# Fitting a minibinder to a DUF6884 domain

How does a small helical protein grip a surface that mixes exposed backbone, hydrophobic side chains and positive charge? That is the problem posed by this site on a DUF6884 domain-containing protein from Haloferacales. All structures here are modelled, so every binding effect is a prediction rather than a measurement.

Target sequence: MPSLLVQSCSATKNQVTKPTPAIEVYDGYFFRIIKKAMREGKFRSDLDFCILSAEHGILDPEDEITTYDRRMTAERAAELCGPVSSELQSRHENSDYETIILNLGNVYEMAVDGLSEEETVHVKSIDGDGIGFKGRQLKTLIRSDSLVEEAV

Starting 78-residue binder: GEEVERLVEYFRRRIEYLKRRARTEELRRAIQNFEYLAEFTLEAVESEEDFFRQFPMVYRVNREVEAEYRRERRRLRQ

Here is the predicted structure of the unmutated complex.
Amino acid sequence: MPSLLVQSCSATKNQVTKPTPAIEVYDGYFFRIIKKAMREGKFRSDLDFCILSAEHGILDPEDEITTYDRRMTAERAAELCGPVSSELQSRHENSDYETIILNLGNVYEMAVDGLSEEETVHVKSIDGDGIGFKGRQLKTLIRSDSLVEEAV
Amino acid sequence: GEEVERLVEYFRRRIEYLKRRARTEELRRAIQNFEYLAEFTLEAVESEEDFFRQFPMVYRVNREVEAEYRRERRRLRQ
């Protein structure tokens, strides 16, 4: 059974002047870990990947976007909560995910609060006391050449 | 380059020093968090320009480790 990784977008972005695949626009620390696994052909084949954007909601990596400067605020996360939770539930229903795995910043978590209200979806977050621990967990989780460990 | 190598060696030595002096789990966790961040930053960079674009994050987390070290020193004096 596949799983779904939901990664919040990064503040660090490449500057683009035309619509460009989202995975090429985001250039933050976690995205570099993800892109390295993909570039090396080591990203798990049983793991789907989507991006939670403050501007766009849920994106697939190939969705074309332009550079934007919208920060995720509590108000924006509340606006996104309904649509984002519905989209993630729909993806679960279509793919029968074993787990939806969240790697989100604190404010971004508010945008998926509706997901926990639907008890039919198994959801867990990448845990870590700091960005370095989260990065280690993310790397281990997404790579086919790593020993898989339970999220802590 | 030479600038990147110097910075990497500086942080490696600093991490070793702090590991030997750490007395609390809070500081040990902070050190480990920084070590993972630095390791993955180096693994992911493709050029010197790339390294320097990521360096502000590394520097910020290093400052957090130093702050935790100072907090540990104050606590142990009590």

Each mutant is built on the running best and compared with it. Mutations always belong to the binder.

## N33D and E43Q

Q: On binder helix 2, Asn33 hydrogen-bonds to the backbone of target Ile131, Gly132 and Phe133, while Glu43 touches target Lys36 and salt-bridges Lys139. Would I regret ordering N33D with E43Q?

A: Probably; predicted binding gets worse. Asp33 loses the Ile131 bond, and Gln43 offers Lys139 only a hydrogen bond. Either loss could be responsible.

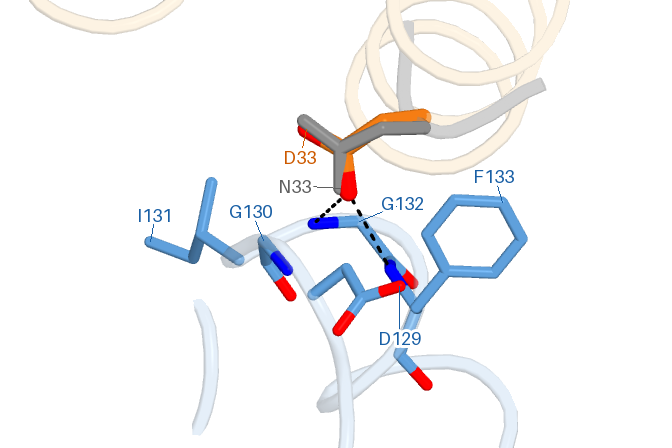
N33D beside target Asp129 through Phe133, with the old side chain gray, the new one orange and target residues blue. Only one of the repeated predictions is pictured each time, with dashes for its possible hydrogen bonds; a bond that most other predictions lack is treated as absent in the text.

## N33S and Y36D

Q: One turn from the backbone-binding Asn33, binder Tyr36 lies against target Gly132, Phe133 and Arg136, hydrogen-bonding to the last. Do N33S and Y36D give the target a stronger partner?

A: No, a far weaker one is predicted. Ser33 misses the Phe133 backbone bond, and Asp36 salt-bridges Arg136 but leaves Phe133. The charge pair apparently cannot repay the combined losses.

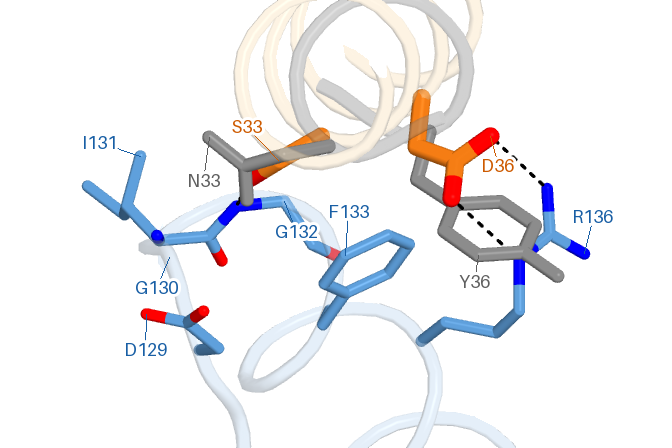
N33S and Y36D beside target Asp129 through Phe133 and Arg136.

## N33Y and F40W

Q: Binder Asn33 sits against target Gly130 and Phe133, and Phe40 nestles among target Tyr29, Ile33, Gly135, Arg136 and Lys139. Is the N33Y, F40W version a better binder?

A: No, it is predicted to be far poorer. The model cannot place it reliably, so crowding by the larger rings is only a guess.

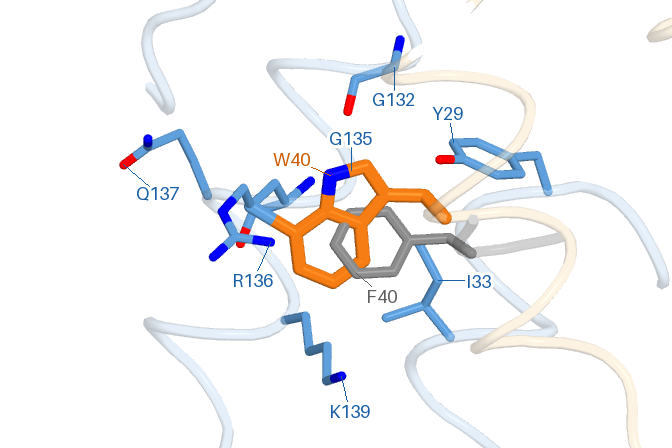
F40W among target Tyr29, Ile33, Gly135, Arg136 and Lys139.

## A38F and D50E

Q: Binder Ala38 has no lasting target contact, while Asp50, on helix 3, salt-bridges target Arg32 near the like charge of target Asp27. What's the verdict on A38F with D50E?

A: Favourable: predicted binding improves, and this becomes the running best. Glu50 keeps the bridge, lies along Arg32 and escapes Asp27. Binder Ala44 and Glu46 add contacts with target Arg39, and binder Arg53 reaches target Asn14, though Phe40 leaves target Ile33. The longer acid plausibly fits better, but Phe38, still off the interface, may contribute indirectly.

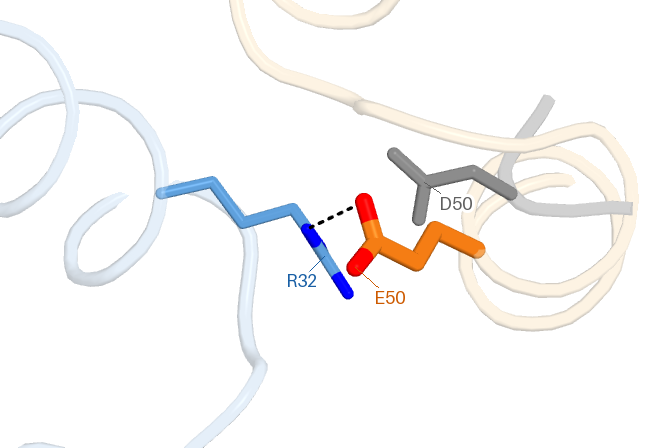
D50E beside target Arg32.

## Y17W and M57L

Q: Binder Tyr17, on helix 1, makes no regular target contact; Met57, on helix 3, rests on target Ile131. True or false: Y17W with M57L weakens binding.

A: False, predicted binding strengthens, and both mutations carry forward. Leu57 still meets Ile131, and Trp17 stays off the interface. Leucine's lower flexibility might help, but the contacts do not explain the gain.

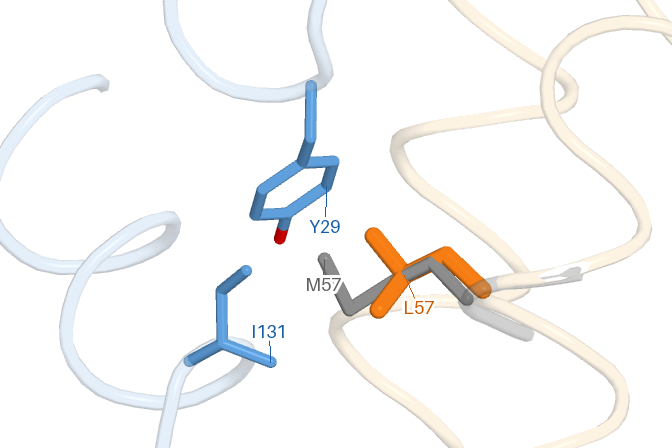
M57L beside target Tyr29 and Ile131.

## N33S and A44Q

Q: Binder Asn33 holds the target backbone, while Ala44 touches target Arg32 and makes a backbone hydrogen bond with Arg39. Would I regret ordering N33S with A44Q?

A: Probably; predicted binding gets much worse. Ser33 again lacks the bond to target Phe133. Gln44 keeps Arg32 but loses Arg39, and other binder contacts with target Asn14, Lys36 and Arg39 disappear. Both mutations may cost something.

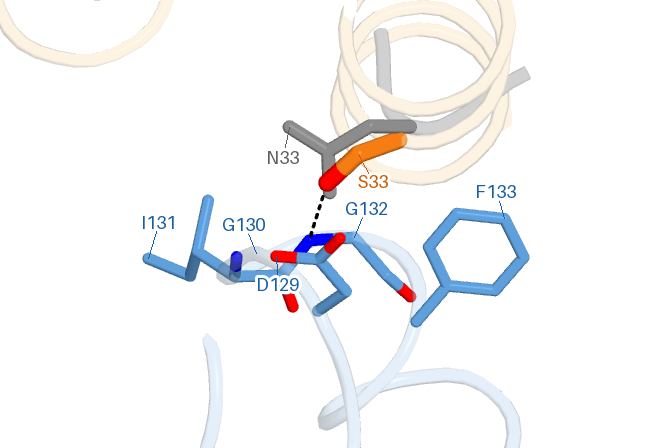
N33S beside target Asp129 through Phe133.

## Q32I and N33Q

Q: Binder Gln32 and Asn33 both lean on target Phe133. Could you check whether Q32I with N33Q gives the target a stronger partner?

A: No, a much weaker one, by prediction. Ile32 still touches Phe133, but Gln33 hydrogen-bonds only to target Gly132. Its extra carbon probably pushes the amide out of register.

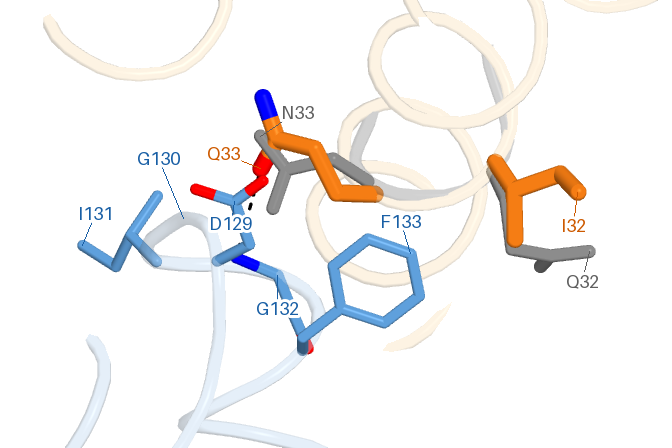
N33Q and Q32I beside target Asp129 through Phe133.

## F40W and E46Q

Q: Binder Phe40 contacts target Tyr29, Gly135, Arg136 and Lys139, and Glu46, in the following loop, salt-bridges target Arg39. Does the F40W, E46Q version beat the running best?

A: No, it is modelled as a far poorer binder. Trp40 loses Gly135 and Arg136, suggesting it is too large to seat, while Gln46 trades the salt bridge for a hydrogen bond. Their effects cannot be separated.

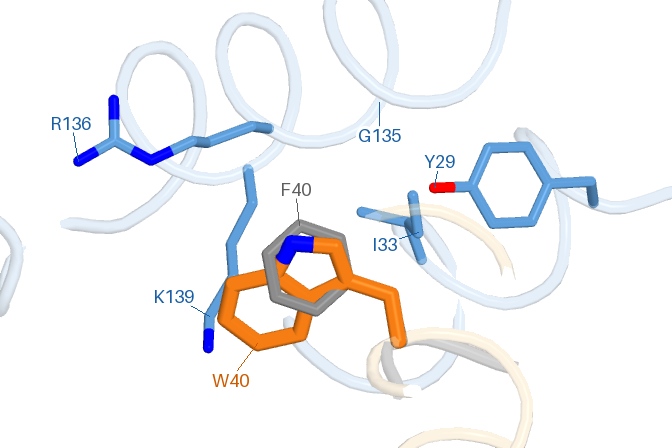
F40W among target Tyr29, Ile33, Gly135, Arg136 and Lys139.

## F40R and E46Q

Q: Start again from binder Phe40 against target Tyr29, and Glu46 paired with target Arg39. What's the verdict on F40R with E46Q?

A: Unfavourable, with far weaker predicted binding and no dependable placement. Adding a positive charge and removing a negative one plausibly suits this basic surface poorly.

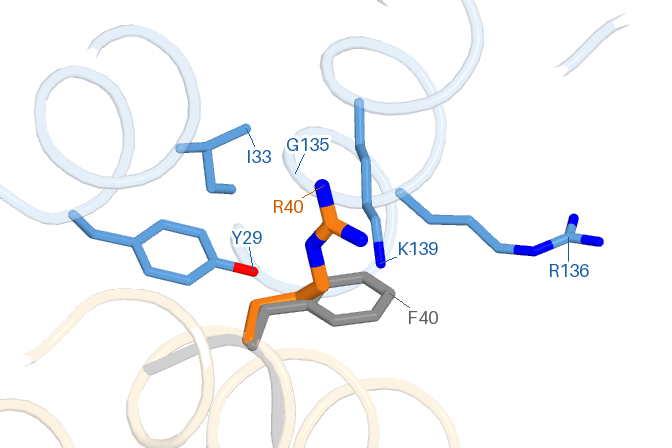
F40R, laid onto the earlier design's pose, among target Tyr29, Ile33, Gly135, Arg136 and Lys139.

## V45Q and V61E

Q: Binder Val45 grazes target Arg32 from the loop, and Val61 grazes target Ile131 from helix 3. True or false: V45Q with V61E weakens binding.

A: True, predicted binding weakens. Gln45 has no lasting contact, while Glu61 presses against Ile131. Stripping water from a carboxylate beside a hydrophobic side chain may be part of the cost.

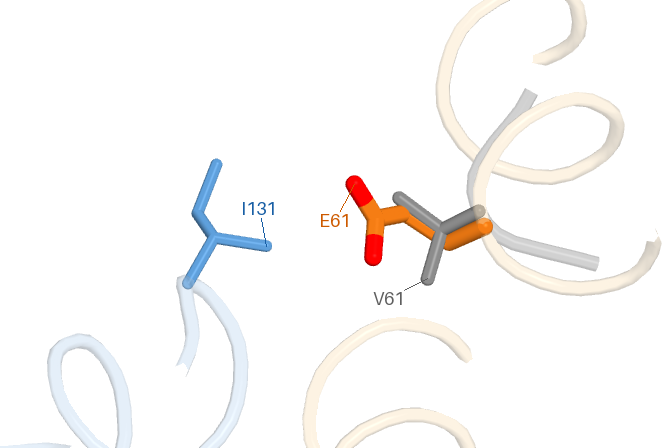
V61E beside target Ile131.

## A44Y and E50W

Q: Binder Ala44 and Glu50 both touch target Arg32, the latter forming a salt bridge. Would I regret ordering A44Y with E50W?

A: Probably; computed binding gets worse. Tyr44 spreads over target Arg32, Ile33 and Lys36, and Trp50 hydrogen-bonds to the target's Asp27 backbone. These gains seemingly cannot offset losing the salt bridge and contacts with target Arg39 and Asn14.

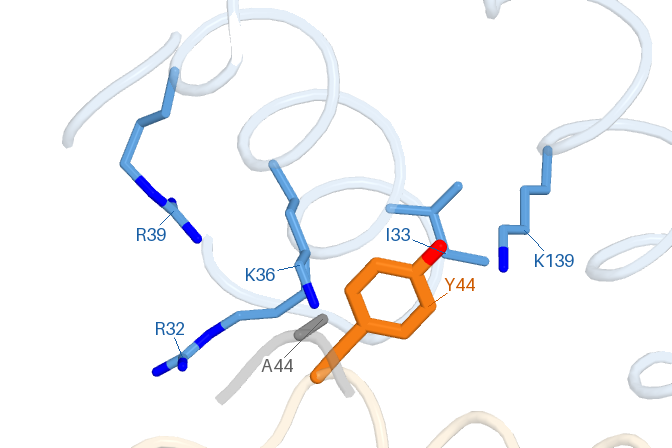
A44Y among target Arg32, Ile33, Lys36, Arg39 and Lys139.

## F40L and N62L

Q: Binder Phe40 lies between target Tyr29 and the helix bearing Arg136; binder Asn62 has no regular target partner. Do F40L and N62L give the target a stronger partner?

A: No, a roughly equivalent one is predicted, so the running best stays. Leu40 gains target Ile33 and loses Lys139, while binder Leu57 slips off target Ile131. Position 40 apparently can manage without an aromatic ring.

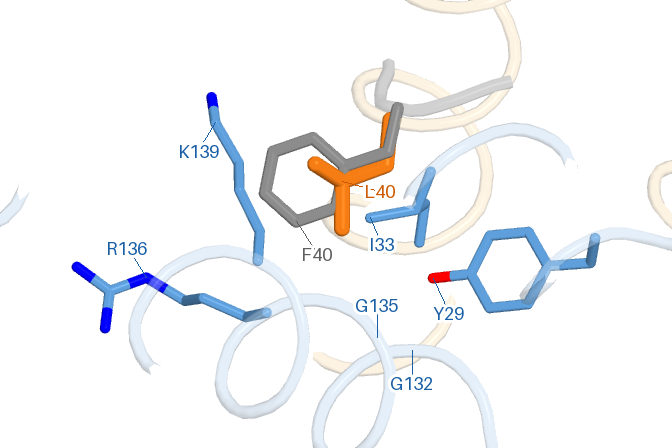
F40L among target Tyr29, Ile33, Gly135, Arg136 and Lys139.

## N33H and L57A

Q: Binder Asn33 bonds to the backbone around target Ile131, a residue that binder Leu57 also touches. Is the N33H, L57A version a better binder?

A: No, it is predicted to be much poorer, and no trustworthy complex emerges. Histidine may fit the backbone badly, and alanine may fall short of Ile131.

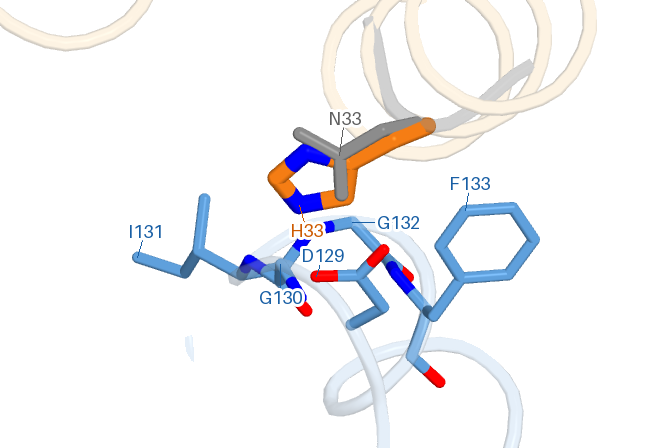
N33H, laid onto the earlier design's pose, beside target Asp129 through Phe133.

## E43R and E46D

Q: Binder Glu43 and Glu46 salt-bridge target Lys139 and Arg39, respectively. What's the verdict on E43R with E46D?

A: Unfavourable, with much weaker predicted binding. The binder sits differently, and neither new residue holds a target contact. Reversing one charge and shortening the other's reach probably spoils the electrostatic match.

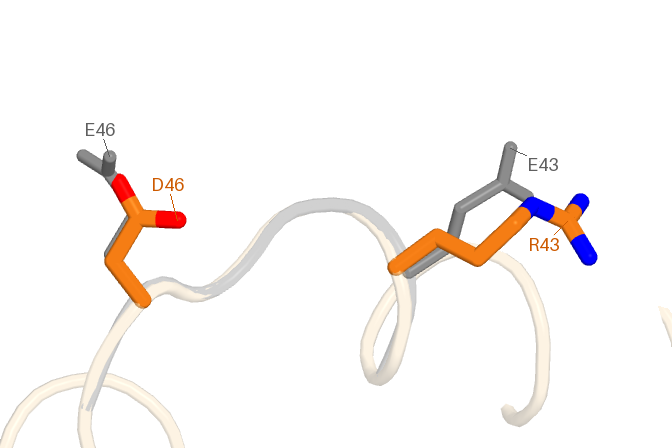
E43R and E46D, with the old binder laid onto the new pose and no target residue close enough to draw.

## E43D and L57F

Q: Binder Glu43 spans target Lys36 and Lys139, and Leu57 meets target Ile131. True or false: E43D with L57F weakens binding.

A: True, it weakens in the model. Asp43 salt-bridges Lys36 instead of Lys139, perhaps for lack of reach. Phe57 keeps Ile131, but its bulk may also matter: on the same helix, binder Arg53 loses target Asn14 as Gln54 gains a bond to target Asp27.

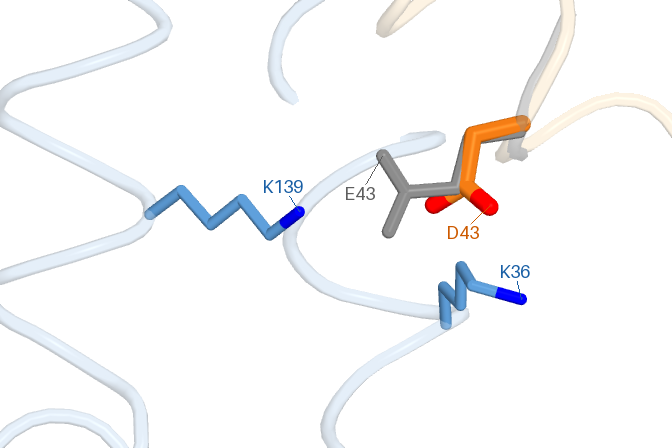
E43D beside target Lys36 and Lys139.

## E43Q and V45I

Q: Binder Glu43 pairs with target Lys139, while Val45 only brushes target Arg32. Would I regret ordering E43Q with V45I?

A: Probably; predicted binding gets far worse. The binder shifts, leaving both new residues without stable target contacts. Lost charge may contribute, but Gln43 still reached Lys139 in the N33D, E43Q mutant, so that alone may not explain the shift.

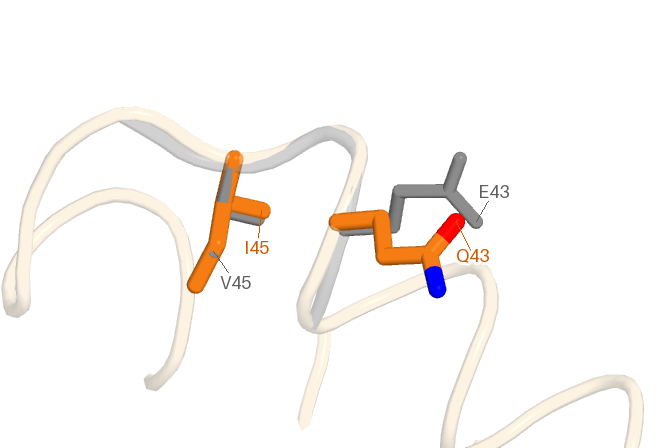
E43Q and V45I, with the old binder laid onto the new pose and no target residue near enough to show.

## Y36E and R53Q

Q: Binder Tyr36 covers target Gly132, Phe133 and Arg136, while Arg53 salt-bridges target Asp27 and hydrogen-bonds to Asn14. Do Y36E and R53Q give the target a stronger partner?

A: No, a weaker one is expected. Glu36 salt-bridges Arg136 but leaves Phe133, Gln53 merely skims the target, and binder Phe40 slides toward target Ile33 and Lys36. Again, a new charge pair seems insufficient to cover the losses.

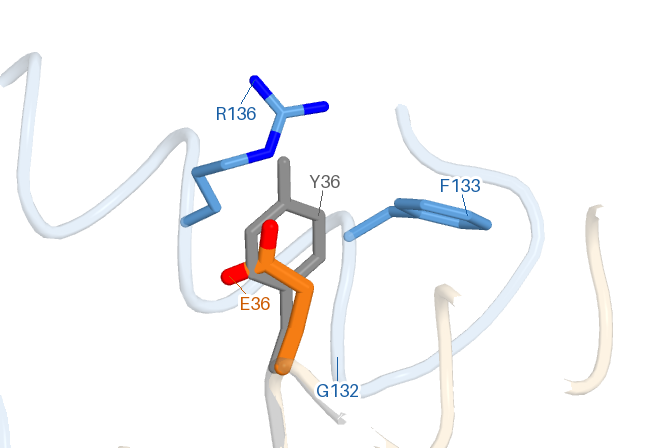
Y36E beside target Gly132, Phe133 and Arg136.

## The overall best and what the target wants

The best design carries Y17W, A38F, D50E and M57L. It is predicted to bind far better than the start, through a confidently modelled interface.

Final sequence: GEEVERLVEYFRRRIEWLKRRARTEELRRAIQNFEYLFEFTLEAVESEEEFFRQFPLVYRVNREVEAEYRRERRRLRQ

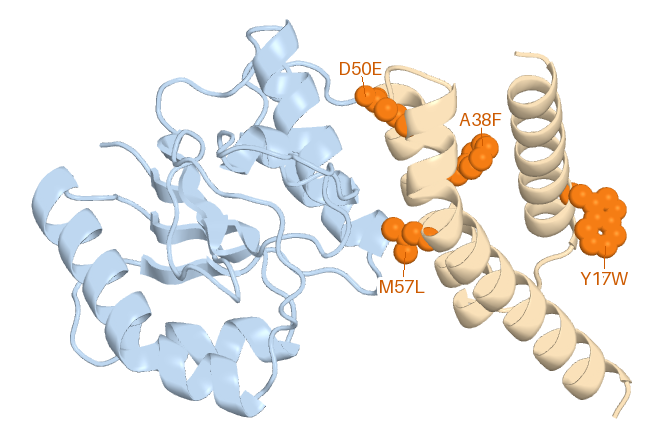
The final complex, with the target pale blue, the binder pale orange and side chains that differ from the start as orange spheres.

Because mutations came in pairs, single-position preferences remain inferences. On binder helix 2, the predictions favor Asn33 against the target backbone from Ile131 to Phe133, tyrosine at 36 over target Phe133, and a moderately sized hydrophobe, phenylalanine or leucine, at 40. On helix 3, they favor leucine at 57 against target Ile131.

Around that core, they favor glutamates at binder positions 43, 46 and 50, facing target Lys139, Arg39 and Arg32, with a small residue at 44 and Arg53 facing target Asp27. Binder Arg29 and Leu37 also contact the target but were never varied.

The predictions argue against replacing binder Asn33, putting tryptophan or arginine at 40, placing acids at 36 or 61, and neutralizing, shortening or reversing the interface glutamates.